Nanobody variants against an Ignatzschineria HEPN domain-containing protein

Target: MSVSSADFLDLARRNLISSPREIECRNTISLAYYASYHAIKPHLSKNAPNTHSALIDYLCDENIHQDEKMKSSDLRALGLLLETMKKNRVYADYFLKKNIKERDARKSIISAEAFKAVLDELVEGRDDRSVDDQ

Starting nanobody, numbered sequentially like the target: QVQLVESGGGLVQPGGSLRLSCAASGFTSSILLSYWVRQAPGKGPEWLSHMFSGGSSIKYTDSVKGRFTISRDNAKNTLYLQMNSLKPDDTAVYYCVALARRGFANLYWGQGTQVTVSS

Computed backbone of the complex, before any changes:
């Protein structure tokens, strides 16, 4: 593996270390989204879609997680967070006349960190389910 | 109108306690995920803790484990952060963040409340 989801988030954090220009803030928002997207994909069933919007729709749907090991409510929370981050990425990547502030980039970092924390807990809990059967 | 309002911040001595509240109003559906974030002077924002709507999944960042407790009162639509054994390093603006039903804007931030831990 040449890069990981963590590499995207690490670069996003580095962009903000010292007096970021608006372009670094925009790039941070984009990287934070892709960090989250790439983090969740390997943990989903083979039935999960491959494209960004289809994946988000899949995660947010109440009724189609029958093949997933994670709870539907948890997947919906991750999907909604990912949807919000995707909208912010579209804004950052495509709306060149809008003013993107450092605060907006830092909020995207926080969203990606919350996404990672939730996902890590769900993955760790899934690995520990055999203990609960005792 | 959808709104999150934090309260309960203030000045406290080291070792003291504060309870932050985040009152949610205007939400037409259940909040699915709530979390607390802080931003200290000169630092980037830090995720502290999260809770799913059912209270079944709660996690804390290492720096606050054992000192902070997240909780929720569903009848009041209010999220709490109980902060014990406060340290000067806990000085920050504290924000509540809520993730609600799918729509145009799913992620809502409060205005923040200042916590200052000093002698």
């Amino acid at each position: 593996m040449s890069v990981s989801s963590a590499d995207f988030l690490d670069l996003a954090r580095r962009n903000l270390i010292s007096s970021p220009r608006e372009i670094e803030c925009r790039n941070t928002i984009s990287l934070a989204y892709y960090a989250s997207y790439h983090a969740i994909k390997p943990h989903l069933s083979k039935n999960a879609p491959n494209t960004h919007s289809a994946l988000i729709d899949y995660l947010c749907d109440e009724n189609i997680h029958q093949d997933e090991k994670m709870k539907s409510s948890d997947l919906r929370a991750l999907g909604l967070l990912l949807e919000t981050m995707k909208k912010n990425r579209v804004y950052a990547d495509y709306f060149l006349k809008k003013n993107i502030k450092e605060r907006d980039a830092r909020k995207s970092i926080i969203s990606a960190e919350a996404f990672k924390a939730v996902l890590d807990e769900l993955v760790e809990g899934r690995d520990d389910r055999s203990v609960d059967d005792q | 109108q959808v709104q999150l309002v934090e309260s309960g911040g203030g000045l406290v001595q080291p070792g003291g306690s504060l309870r932050l509240s985040c009152a949610a109003s205007g939400f037409t559906s259940s909040i699915l995920l709530s979390y607390w974030v802080r931003q200290a002077p000169g630092k980037g924002p830090e995720w502290l803790s999260h809770m799913f709507s059912g209270g079944s999944s709660i996690k804390y960042t290492d720096s606050v484990k054992g000192r902070f407790t997240i909780s929720r009162d569903n009848a009041k639509n209010t999220l709490y952060l109980q902060m014990n054994s406060l340290k000067p390093d806990d000085t920050a603006v504290y924000y509540c963040v809520a993730l609600a039903r799918r729509g145009f804007a799913n992620l809502y931030w409060g205005q923040g409340t200042q916590v200052t831990v000093s002698s």

The structures and binding effects below are a computer model's predictions, presumably reasonable but never measured.

The first variant, R101G in CDR3, left predicted binding about the same. The arginine had only grazed target L80, as did the glycine, so the long side chain apparently contributed little. The starting design remained the incumbent.

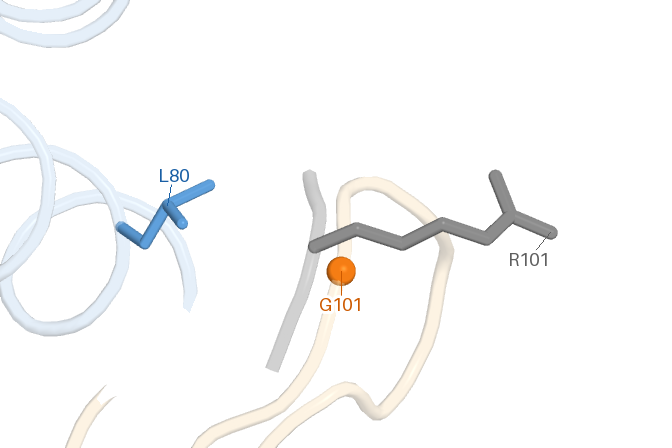
R101G beside target L80, with the old side chain gray, the new one orange and target residues blue. The close-ups each come from a single predicted structure, whose polar contacts are dashed; the text goes by what most predictions agree on, which may be fewer bonds.

I58A/R102Y/N106I came out level in the prediction and was not kept. In CDR3, R102 gave up salt bridges to target D57 and E83, and N106 traded its hydrogen bond to target E83 for a faint touch on T84. Position 58, in CDR2, had no lasting contact either way. Those polar links seemed dispensable, unless the swaps offset one another.

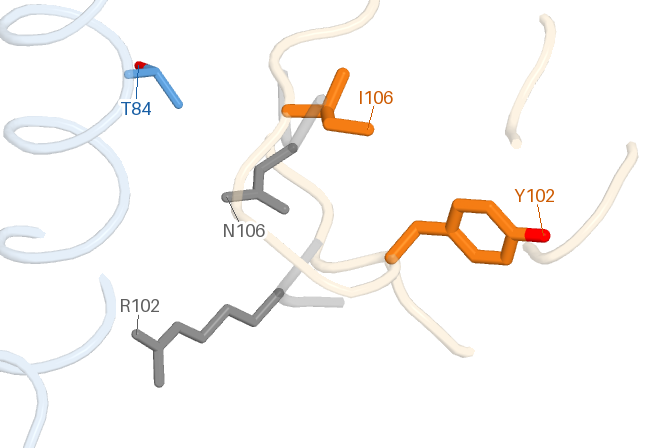
R102Y and N106I near target T84, with the old binder overlaid on the new pose.

I58V alone made no appreciable difference to predicted binding, and the incumbent stayed. The smaller valine just reached target E121. Elsewhere, binder A105 gained contact with target L80 while binder L107 lost target T84.

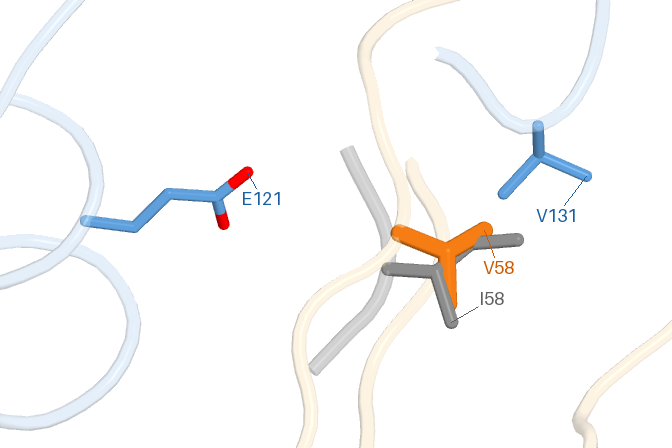
I58V with target E121 and V131.

R101F was predicted to bind far worse and was dropped. Where arginine had brushed target L80, phenylalanine left the model unable to place the nanobody reliably. Since glycine was tolerated, the rigid ring was a likelier cause than the lost charge, though no contacts could confirm it.

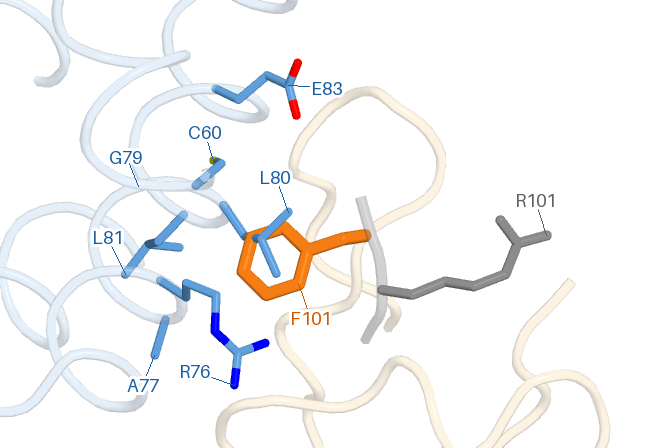
R101F overlaid on the earlier pose, near target R76, L80 and E83.

L32D, in CDR1, was predicted to strengthen binding and became the incumbent. Leucine had rested against target L80; aspartate kept that contact and added a salt bridge to target R76. In CDR3, R101 also paired with target E83, and A105 settled against target L80 and E83. The new charge pairing and closer CDR3 fit plausibly both helped.

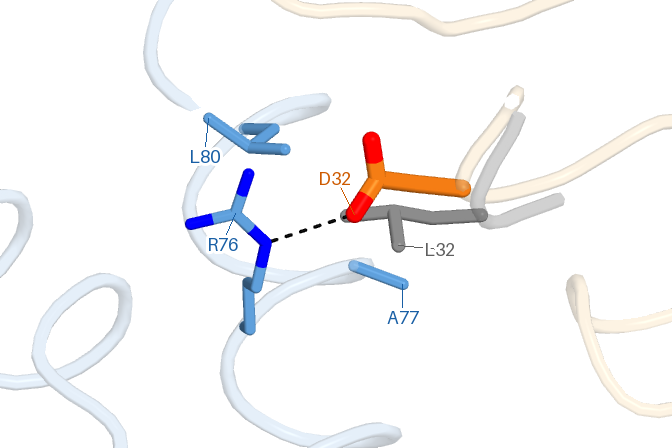
L32D with target R76, A77 and L80.

S57F/L99R fell far behind in the prediction and was discarded. L99, in CDR3, had covered the hydrophobic patch of target A77, L80 and L81. Arginine found polar partners in target E83, T84 and the L80 backbone, but left A77 and L81 and approached the like-charged K87. In CDR2, F57 lay against target D74, whereas serine had skimmed E121 and L122. The pose shifted, and binder L33 and Y35 lost target V118 and A114. Disrupted hydrophobic packing was a likely cost, though neither swap was tested alone.

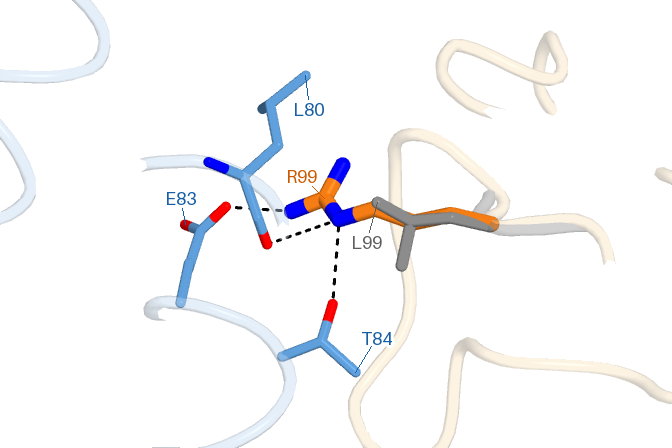
L99R with target L80, E83 and T84, the old binder overlaid on the new pose.

With G54S, in CDR2, predicted binding held steady, and the swap was not retained. Glycine had no consistent partner, and serine added only a glancing contact with target K71.

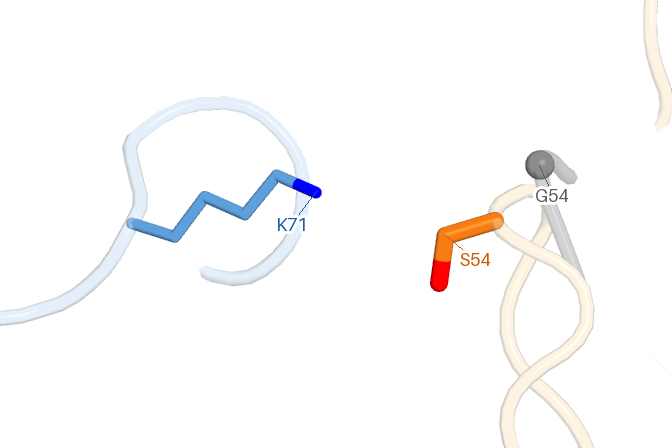
G54S beside target K71.

D32S/I58V/L99A was predicted to weaken binding, so the incumbent stood. Serine lost the salt bridge to target R76, and valine lacked the backbone hydrogen bond that I58 now made to target E121. Alanine at 99 hardly reached target L80 and abandoned A77 and L81, although binder L33 picked up L81. Any of these losses could have mattered.

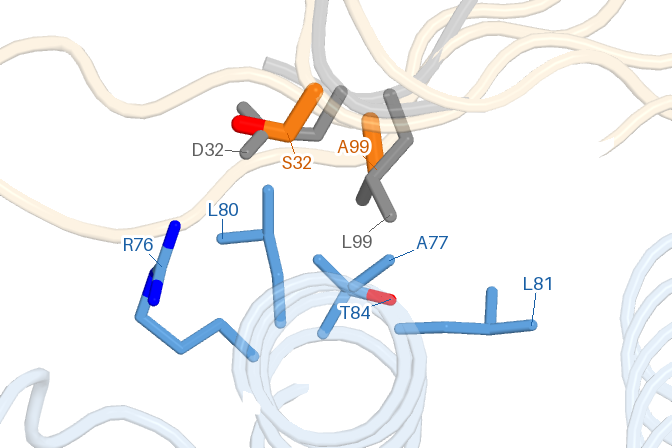
L99A and D32S among target R76, A77, L80, L81 and T84.

D32N came out behind in the prediction and was set aside. Asparagine, similar in shape but neutral, still leaned on target L80 without the salt bridge to R76. A new backbone hydrogen bond from binder A105 to target T84 did not compensate. For a small polar residue here, the negative charge appeared to matter.

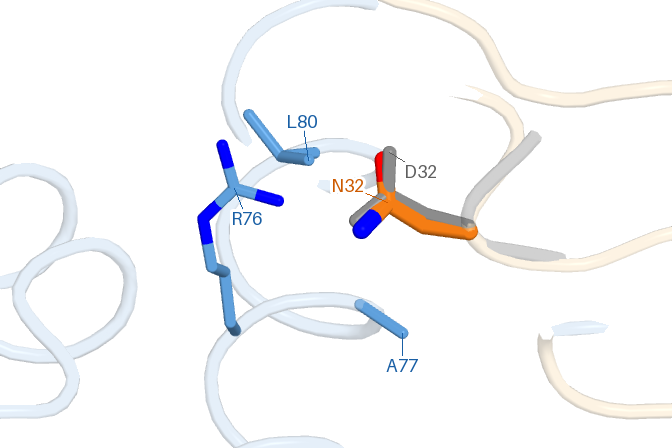
D32N with target R76, A77 and L80.

F52L/S56R, both in CDR2, was predicted to bind better and took over as incumbent. Leucine kept target D74 and V118 but released A77 and L122. Position 56 went from a marginal contact with target K71 to an equally marginal one with E121. Arginine may have suited these acidic surroundings, but the contacts did not explain the gain or single out either swap.

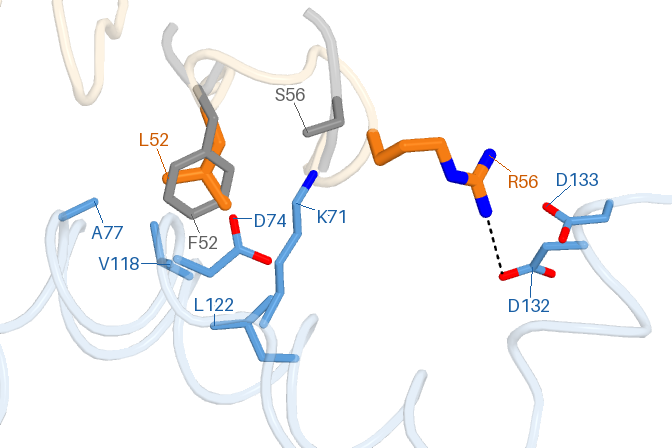
F52L and S56R near target K71, D74, A77, V118 and L122.

A105G, in CDR3, was predicted to weaken binding sharply and was not adopted. Alanine had nestled against target L80 and E83. Glycine lost that packing, despite a backbone hydrogen bond to target T84 and another hydrogen bond from binder N106 to target E83. The missing methyl group or a looser loop may have been costly in this particular background.

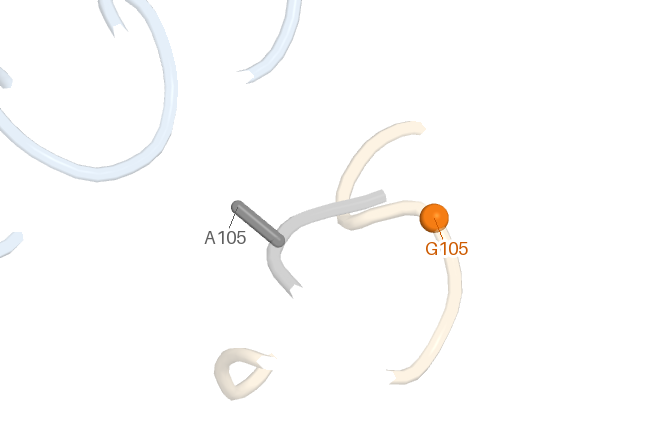
A105G, with the old binder overlaid on the new pose and no target residue near enough to draw.

D32P/R56S finished even with the incumbent in the prediction and did not replace it. Proline kept contact with target A77 and L80 but lost the R76 salt bridge, while S56 hydrogen-bonded to target D74 instead of grazing E121. The bridge was therefore not indispensable; proline's rigidity or the new hydrogen bond may have made up for it.

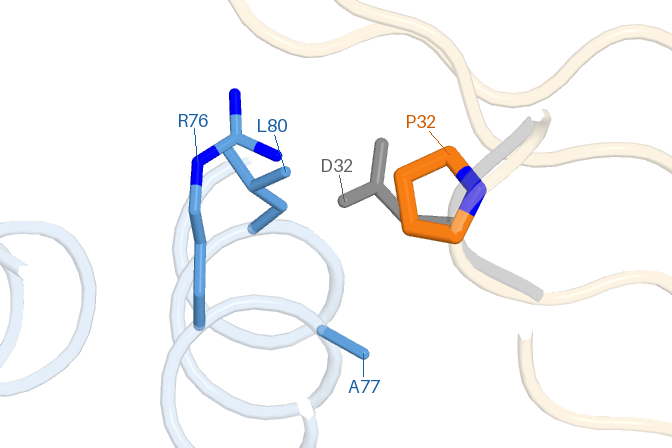
D32P with target R76, A77 and L80.

L33W, in CDR1, was predicted to bind much worse and was rejected. Leucine had sat against target V118, and tryptophan also reached A77, L78, L81 and A114. However, binder D32 and L99 both lost target A77, suggesting that the large ring crowded its neighbors out of place.

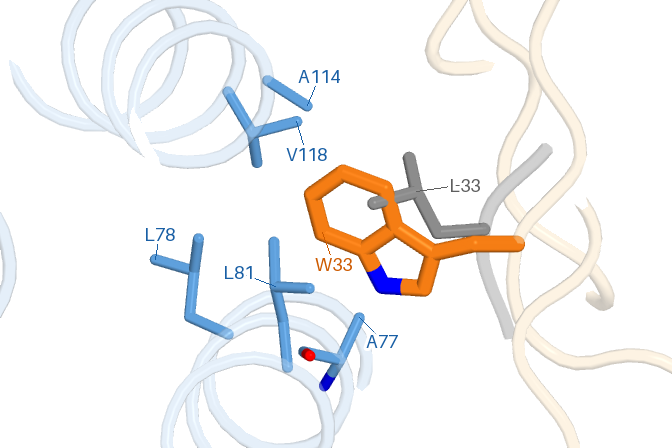
L33W among target A77, L78, L81, A114 and V118.

D32H/L52F/F104P came out well behind in the prediction, leaving the incumbent unchanged. Histidine lost target R76 and L80, lying instead against A77 and S73 and hydrogen-bonding to the S73 backbone. F52 regained target A77 and L122, while proline in CDR3 removed a slight contact with target E83. Binder R101 found target E62 and the R76 backbone. The lost salt bridge, the reversal at 52 and a constrained CDR3 were all possible causes.

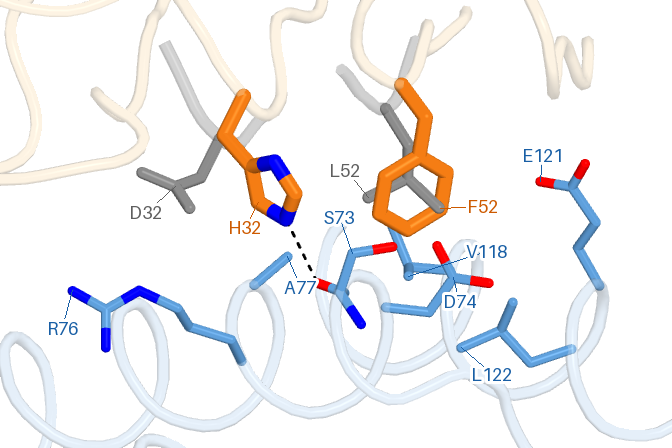
L52F and D32H near target S73, D74, R76, A77, V118 and L122.

G54S/I58S/A105G was predicted to strengthen binding and became the incumbent. S54 now rested on target K71 and hydrogen-bonded to D74. S58 bonded to target E121 through both backbone and side chain, where isoleucine had made only fleeting contact, and binder R56 and S57 also engaged E121. G105 exchanged packing against target L80 and E83 for backbone hydrogen bonds to E83 and T84. Alone, G54S had been neutral and A105G strongly unfavorable, so the gain probably came from I58S, never tested singly, or from the combination.

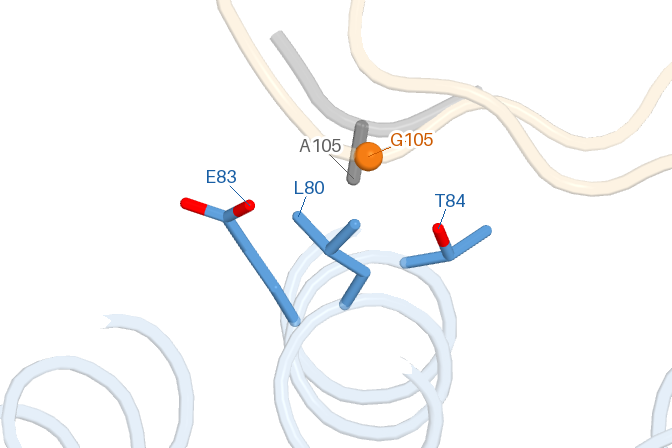
A105G with target L80, E83 and T84.

R101E left predicted binding essentially unchanged and was not carried forward. Arginine had lain against target L80, close to the like-charged R76; glutamate removed that repulsion but only skimmed both. Binder R102 gained target D57, C60 and L80, while binder Y35, L99 and F104 lost target I110, A77 and E83, respectively. Gains and losses may have cancelled.

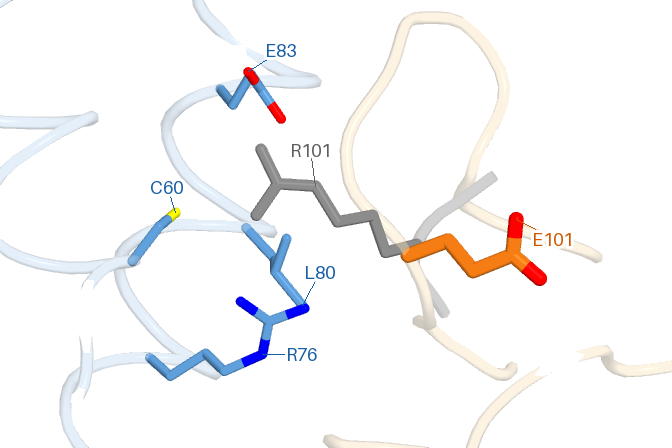
R101E with target C60, R76, L80 and E83.

The best design carried L32D/F52L/G54S/S56R/I58S/A105G and was predicted to bind far better than the start, with a confidently modelled interface.

Final sequence: QVQLVESGGGLVQPGGSLRLSCAASGFTSSIDLSYWVRQAPGKGPEWLSHMLSSGRSSKYTDSVKGRFTISRDNAKNTLYLQMNSLKPDDTAVYYCVALARRGFGNLYWGQGTQVTVSS

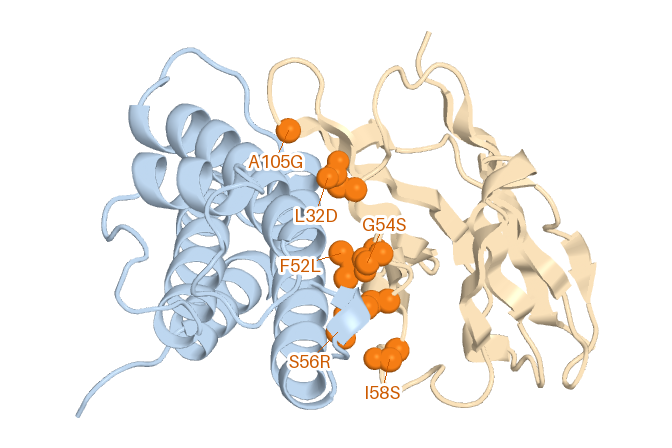
The final complex, target pale blue and binder pale orange, with side chains changed from the start as orange spheres.

For this target, the predictions favor a hydrophobic center of moderately sized side chains: binder L33 and L52 on target V118, and binder L99 and L107 over the patch formed by target A77, L80, L81 and T84. Binder Y35, V37, P45, W47 and W109 covered the target helix from R106 to A117, though none was varied.

At the rim, they favor polar partners. Aspartate at binder 32 paired with target R76, with proline tolerated alongside R56S. Serines at binder 54 and 58 served target D74 and E121, and binder R56 and K59 formed salt bridges with target D74 and E124. Glycine at binder 105 bonded to target E83 and T84, but was favored only together with the two new serines. Charge at binder 101 mattered little.

The predictions argue against tryptophan at binder 33, phenylalanine at 101 and asparagine at 32 and, less certainly, against replacing L99 with a charged or tiny residue. Extra contacts offered little when the surrounding packing was disturbed.